The binder covered a patch near the C-terminal end of its target, a phosphonatase-like hydrolase from Actinomycetes. The patch consisted of a short strand, the loops around it and parts of the flanking helices. Nothing here was measured experimentally: both the structures and the effects on binding were computational predictions.

The target sequence, possibly one domain of the protein, was: MKIDLAVFDMAGTTIDEGQHVYRILSETSVAHGGPADVDQWHGAAKHEALGALLNLAPGDEKLELVVADFRARLAAAYAEFPPKPLPGVPDALAALRAAGVRVALSTGFDREIVGSLLPALGWDDSVVDVVVCGSDVPAGRPAPYMIFRAMETLGVTDVSRVLVAGDTPRDLRSGRNAGAGFVVGVLSGAGTVAELGAERHTHLLPSVAEVPGLVA

The starting design, a 63-residue minibinder, was: QAEEKRKEIFRYLIKQTNPDFSDDEIEELYEEYFEYVEDNGGNFIHSREDLDEFLRLRRRRRR

Computed backbone of the complex, before any changes:
Amino acid sequence: MKIDLAVFDMAGTTIDEGQHVYRILSETSVAHGGPADVDQWHGAAKHEALGALLNLAPGDEKLELVVADFRARLAAAYAEFPPKPLPGVPDALAALRAAGVRVALSTGFDREIVGSLLPALGWDDSVVDVVVCGSDVPAGRPAPYMIFRAMETLGVTDVSRVLVAGDTPRDLRSGRNAGAGFVVGVLSGAGTVAELGAERHTHLLPSVAEVPGLVA
Amino acid sequence: QAEEKRKEIFRYLIKQTNPDFSDDEIEELYEEYFEYVEDNGGNFIHSREDLDEFLRLRRRRRR
């Protein structure tokens, strides 16, 4: 295999959550006096996005209330429309791990959301090797820190043997900023081919399902 | 679904360096590229480098 570690985003990359995350981000922003247009925050850590949308600093009690409201709204949406793996993704993750490639998820979701989401998907340490949230690092995408945290946790030392894949421009910027050997845009989520193609990348793929073939 | 996204990626990459190609010309190129990949036992990969090599070889074969 051409890689030792694959780092994948969740919403729009490995799971189909109906694009509700961005709808709920917009609705929460508006409910608290912010703008409805949240497009520039696709792929961002949700605390960072809401803080910027509402001009609230980290640690502000009001921001904590807004984030809790976002979490509650998202949980309600996911109760009605449960997220599921994107087609072919479970087989791709299993194929990578069977070939000795470590698999990490990186996500703008916080730990509380991830804690309910993974069991609902049936995803535990038999499916993925580590999950890194934006709250685990000093800054989320486009900073490379979640990628580096996955590397540190899994004992991967050669970033040229890391693949980063995601569906937003922020995913590609993060992979580029890390210096990953594979920086892959996928067309399974929010980013158009033009938006992803405009970022420095190594490959564009229809979905993560094709990653094992790329790196074999 | 995957085939439509492969075509979408291919069209994007072609138009970046060949903006005057029509949709019909791009469709014909896509079929030639698919055959090229199959004939060479390769994976269907959407990198700029792979596409540029295909176009270079195609120009050599055309008169």

The binder presented mainly its first helix. Its I9 lay against target L187, L204, L205 and P206, while its Y12 and E8 reached the target helix bearing V193. Binder K5 hydrogen-bonded to the backbone of target L187, R6 formed a salt bridge with target E210, and N43, in a loop, hydrogen-bonded to the backbone of target G213.

Each mutant was compared with its parent, the best design up to that point. Below, residues numbered up to 63 belong to the binder, and all higher numbers to the target.

The first mutant, A2T+L13Y, altered helix 1, where A2 only grazed P206 and E210 and L13 had no lasting contact with the target. With these mutations, the binder was predicted to bind better, and this mutant became the parent. T2 rested on P206, while Y13 lay against L204 and hydrogen-bonded to H201. Tyrosine offers a nonpolar ring with a polar tip, which plausibly suited a leucine with a histidine nearby, although the gain could not be divided between the two mutations.

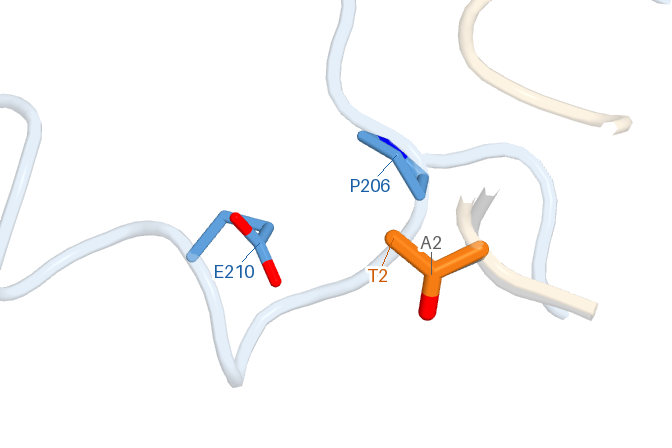
A2T is shown with target P206 and E210, with the old side chain in gray, the new one in orange and target residues in blue. Here and below, any dashes link polar atoms that lie close in one sampled model; a bond that most other predictions lack is treated as absent in the text.

Y12F+Y13N+S47H changed both tyrosines on helix 1 and a loop serine. Y12 had lain against V193, A194 and G197, hydrogen-bonding to the G197 backbone; Y13 had held H201 and L204; and S47 had brushed T202 and H203. The mutant showed poorer predicted binding and was dropped. F12 touched V193, G197 and L204 but had no hydroxyl for the hydrogen bond, and N13 lost steady contact. A backbone hydrogen bond between binder H46 and target L204 also disappeared. H47 gained a hydrogen bond to H203 and contact with L214, but the losses apparently outweighed this.

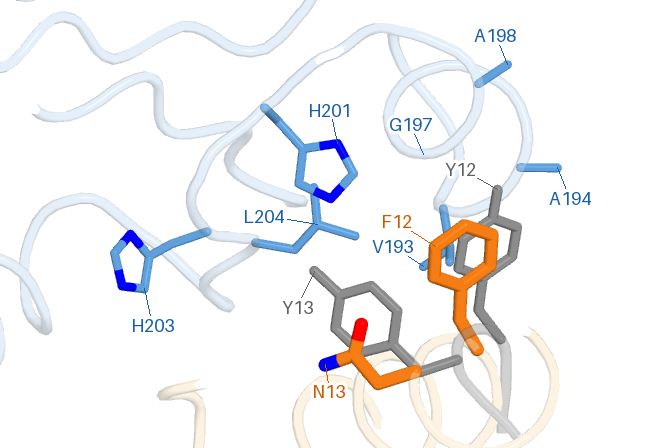
Y12F and Y13N are shown with target residues including V193, G197, H201 and L204.

R6Y+E53D replaced the helix 1 arginine that paired with E210, along with a helix 3 glutamate that had no stable target contact. Here the prediction came down to about the same binding, so the parent was kept. Y6 lay against P206 and E210 and hydrogen-bonded to the latter, while D53 stayed off the interface. The salt bridge therefore seemed replaceable, perhaps because ring packing and a neutral hydrogen bond made up for it.

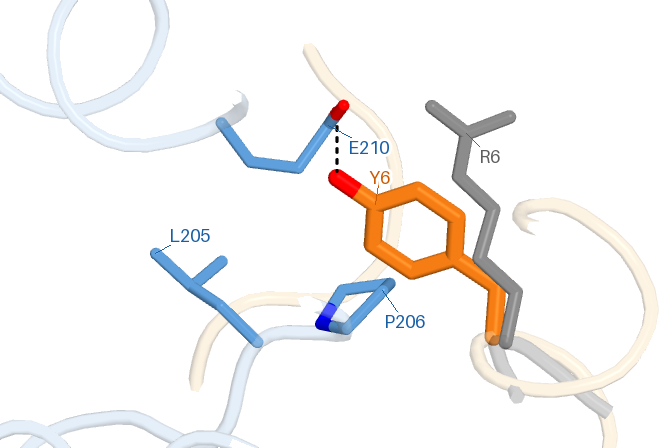
R6Y is shown with target L205, P206 and E210.

Y12R, on its own, replaced the ring that covered V193, A194 and G197 and hydrogen-bonded to the G197 backbone. Predicted affinity fell sharply, and the mutation was discarded. The binder could not be placed reliably, so no new contacts could be read. Alanine and glycine leave a shallow surface that a flat ring can cover, and a flexible, charged arginine was probably a poor substitute there.

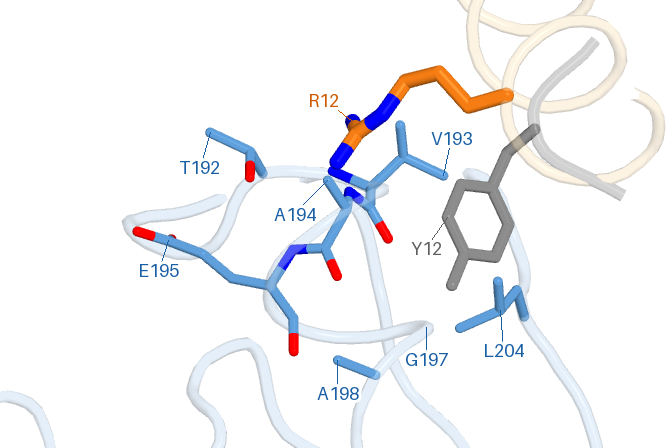
Y12R, laid onto the parent's pose, is shown with target residues including V193, A194, G197 and L204.

D39N removed a negative charge from helix 2, at a position with no persistent target contact. Relative to the parent, it was predicted to be neutral for binding, and it was not retained. N39 also stayed clear of the target, consistent with a conservative change away from the interface.

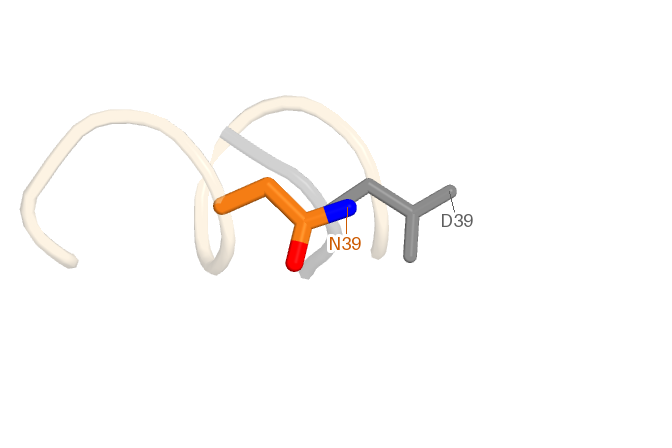
D39N is shown, with no target residue near enough to be drawn.

I9F put an aromatic ring in the middle of helix 1's contact face, where isoleucine touched L187, L204, L205 and P206. In silico, it lowered affinity greatly, and the parent stood. No dependable bound arrangement emerged. Both side chains are hydrophobic, so shape was the likely problem: a large, rigid ring may not have fitted where the compact, branched isoleucine sat.

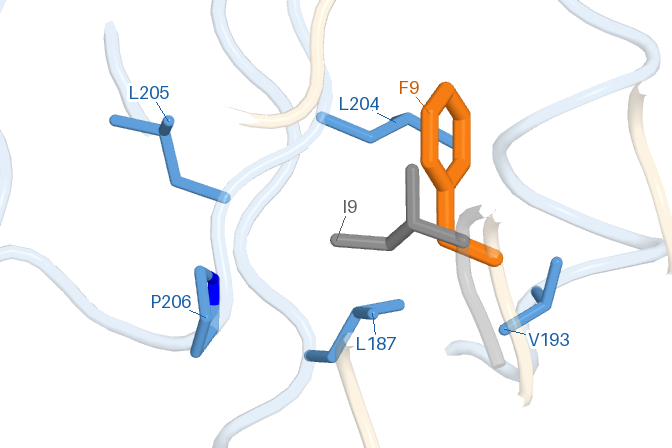
I9F is shown with target L187, V193, L204, L205 and P206.

R11F+N43P+H46R combined a mutation in helix 1 with two in the loop. In this parent, neither R11 nor N43 held a steady target contact, whereas H46 touched H203 and L205 and made a backbone-to-backbone hydrogen bond with L204. With these mutations, the binder was expected to bind better, and all three were carried forward. R46 kept the backbone bond and lay against L205 and L214, and Y12 picked up contact with L204. F11 and P43 stayed off the target. Arginine's long aliphatic stem may have suited the leucines, and proline may have stiffened the loop, but neither was tested alone.

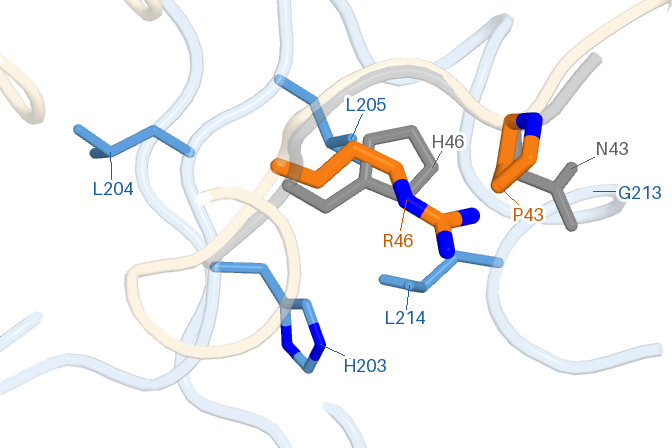
H46R and N43P are shown with target H203, L204, L205, G213 and L214.

I9L+Y13D changed two helix 1 residues that shared L204. I9 also touched L187, L205 and P206, and Y13 hydrogen-bonded to H201. The mutant showed far poorer predicted binding and was set aside. Its position on the target was too uncertain to assign contacts. Aspartate put a short, charged group where a ring had covered a leucine, and leucine at position 9 moved the side chain's branch point. Either could have contributed, so this did not establish whether I9L alone was tolerated.

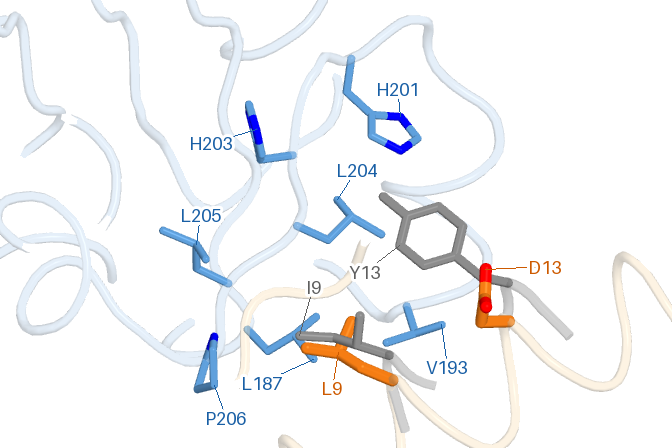
I9L and Y13D are shown with target residues including L187, H201, L204, L205 and P206.

E8V+I9E+Y12N also lay in helix 1. E8 had only skimmed L187 and V193, I9 had sat among the leucines and P206, and Y12 had spanned V193, A194, G197 and L204 with its hydrogen bond to G197. The upshot was much weaker predicted binding, and the parent was unchanged. The model gave no trustworthy complex. Burying a carboxylate among leucines is costly, and asparagine covers much less surface than tyrosine; these were likely reasons, though the mutations could not be separated.

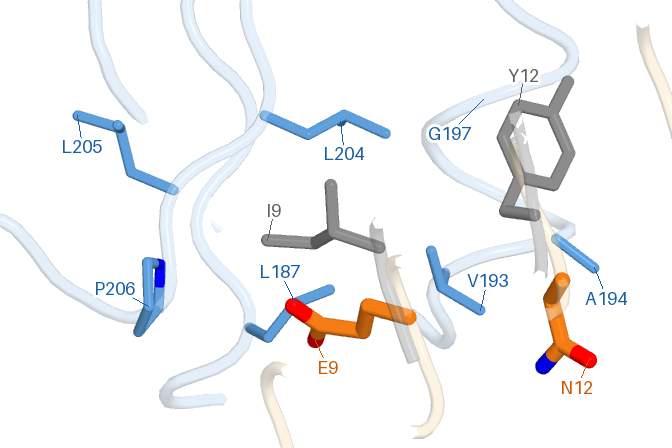
I9E and Y12N, laid onto the parent's pose, are shown with target residues including L187, V193, G197, L204 and P206.

Y13Q changed only the tyrosine that lay on L204 and hydrogen-bonded to H201. Computed affinity dropped steeply, and the mutant was rejected. Q13 hardly reached L204, and the bond to H201 was gone. The damage also spread: Y12 lost L204, and R46 lost both its backbone bond to L204 and its contact with L205. Glutamine can form hydrogen bonds, so that ability was evidently not enough. The ring probably helped seat both helix and loop against the target strand.

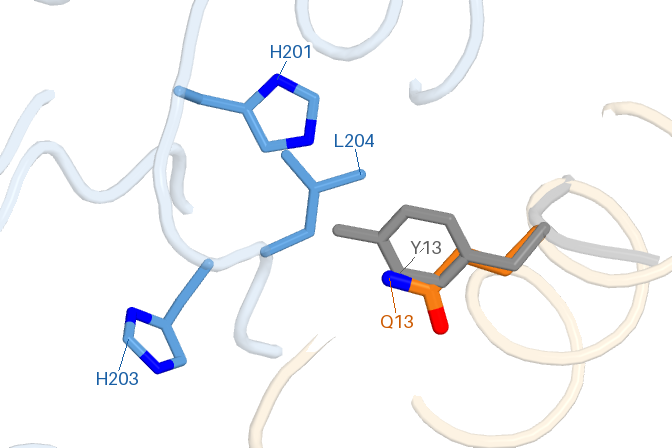
Y13Q is shown with target H201, H203 and L204.

I14V trimmed one carbon from a helix 1 residue with no sustained target contact. Relative to the parent, it was predicted to benefit binding, and it was adopted. V14 made no steady contact either, so the contacts did not explain the gain.

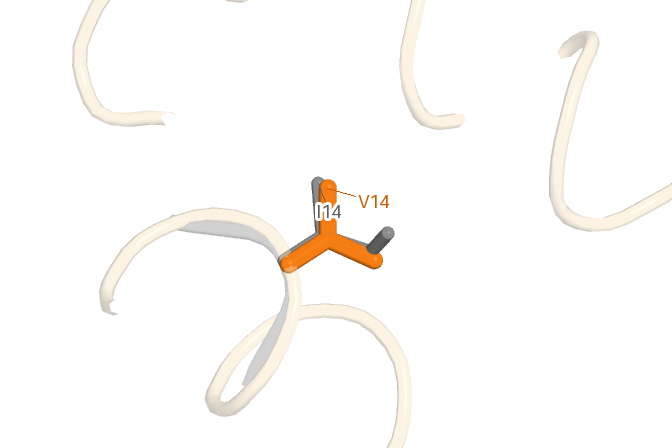
I14V is shown, with no target residue close enough to appear.

R6W+Y33H replaced the arginine salt-bridged to E210 and a helix 2 tyrosine that lay off the interface. In silico, the pair raised affinity, and this mutant became the parent. W6 spread over L205, P206 and E210, while H33 stayed away from the target. Aromatic rings pack well against proline, and the broad indole reached L205, which Y6 had not. That extra coverage may explain why this mutant gained where the one with R6Y did not, although Y33H could have contributed.

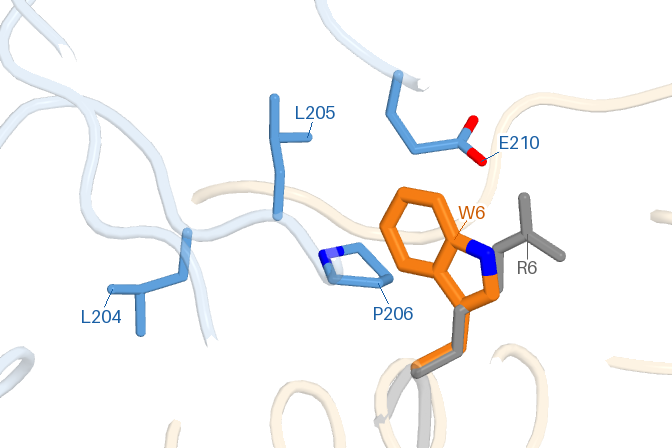
R6W is shown with target L204, L205, P206 and E210.

K5A+W6L+Y13E altered three contacting residues of helix 1. K5 had touched L187 and P206 and hydrogen-bonded to the L187 backbone, W6 had covered L205, P206 and E210, and Y13 had engaged H201 and L204. With these mutations, the binder was predicted to bind far worse, and none was kept. A5 retained the packing but lost the hydrogen bond, L6 touched only P206, and E13 scarcely met H201 and L204. Given the result for Y13Q, losing that tyrosine might have been enough, so the cost of the other two mutations remained unknown.

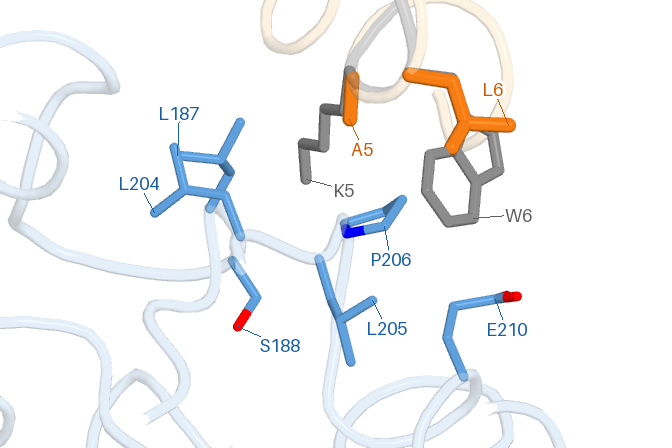
K5A and W6L are shown with target residues including L187, L205, P206 and E210.

K5R+R46K exchanged one basic residue for another at two sites. In helix 1, K5 touched P206 and L187 and bonded to the L187 backbone; in the loop, R46 lay on L205 and L214 and bonded to L204 through its backbone. The mutant showed essentially unchanged predicted binding, and the parent remained. R5 reproduced the lysine's contacts, and K46 kept the arginine's while adding H203. Both residues have a long stem and a hydrogen-bond donor at the tip, which probably made them interchangeable here.

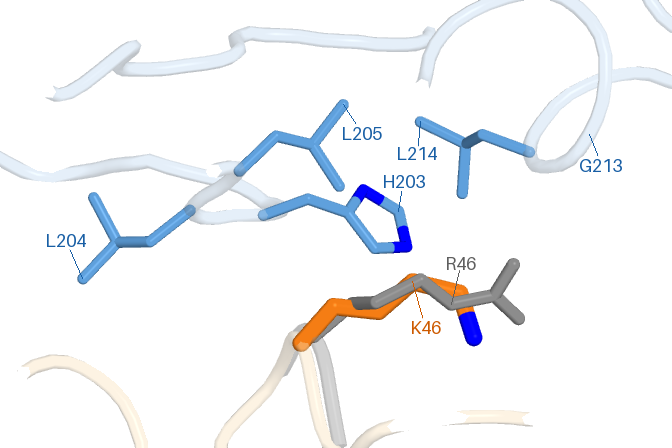
R46K is shown with target H203, L204, L205, G213 and L214.

Q16R+R62P changed residues in helices 1 and 3, neither in regular contact with the target. The calculation amounted to about the same binding, and the mutations were not taken up. R16 just brushed G197 and A198, and P62 made no steady contact. Both presumably lay too far toward the margins to matter much.

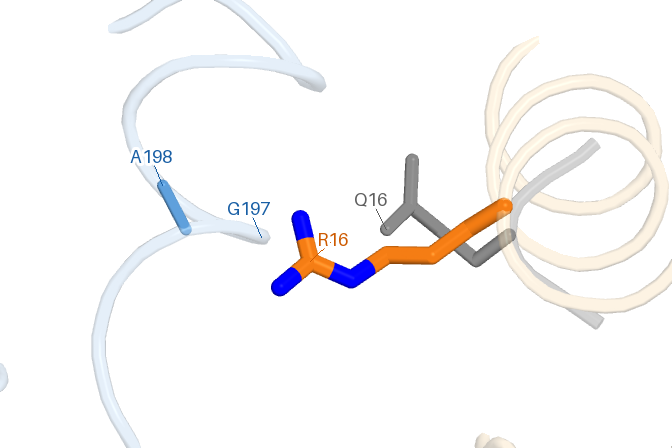
Q16R is shown with target G197 and A198.

The best design overall was thus the one produced by R6W+Y33H, carrying A2T+R6W+R11F+L13Y+I14V+Y33H+N43P+H46R relative to the start. It was predicted to bind far better than the starting design, and its interface was modelled with confidence.

Its sequence was: QTEEKWKEIFFYYVKQTNPDFSDDEIEELYEEHFEYVEDNGGPFIRSREDLDEFLRLRRRRRR

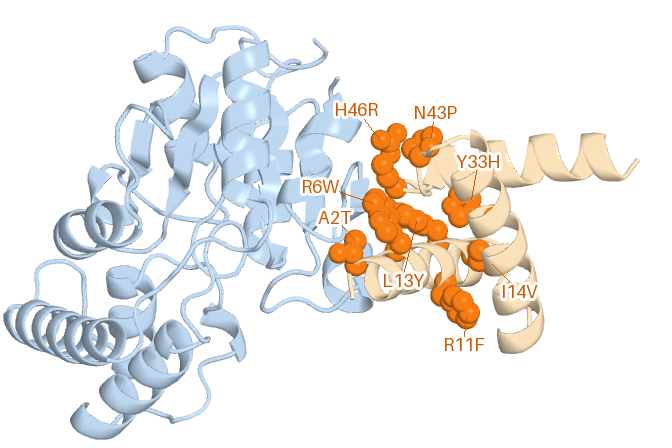
The whole final complex is shown with the target in pale blue, the binder in pale orange and side chains that differ from the start as orange spheres.

Taken together, the predictions favored a binder that covered the target's hydrophobic patch of L187, L204, L205 and P206 and made hydrogen bonds around its rim. At the center, binder position 9 did best with a compact, branched isoleucine. Positions 12 and 13 favored tyrosines, one lying over V193, A194 and G197 and bonding to the G197 backbone, the other lying on L204 and bonding to H201.

Around that core, the best design placed a broad tryptophan at position 6 over L205, P206 and E210, with no apparent need for a salt bridge, and a small threonine at position 2 against P206. Lysine or arginine served at position 5, bonding to the L187 backbone, and at position 46, where the side chain lay on L205 and L214 and the backbone paired with L204. The predictions argued against a bulky ring at position 9 and against charged or amide side chains in place of I9, Y12 or Y13, with the clearest evidence coming from the single mutations I9F, Y12R and Y13Q.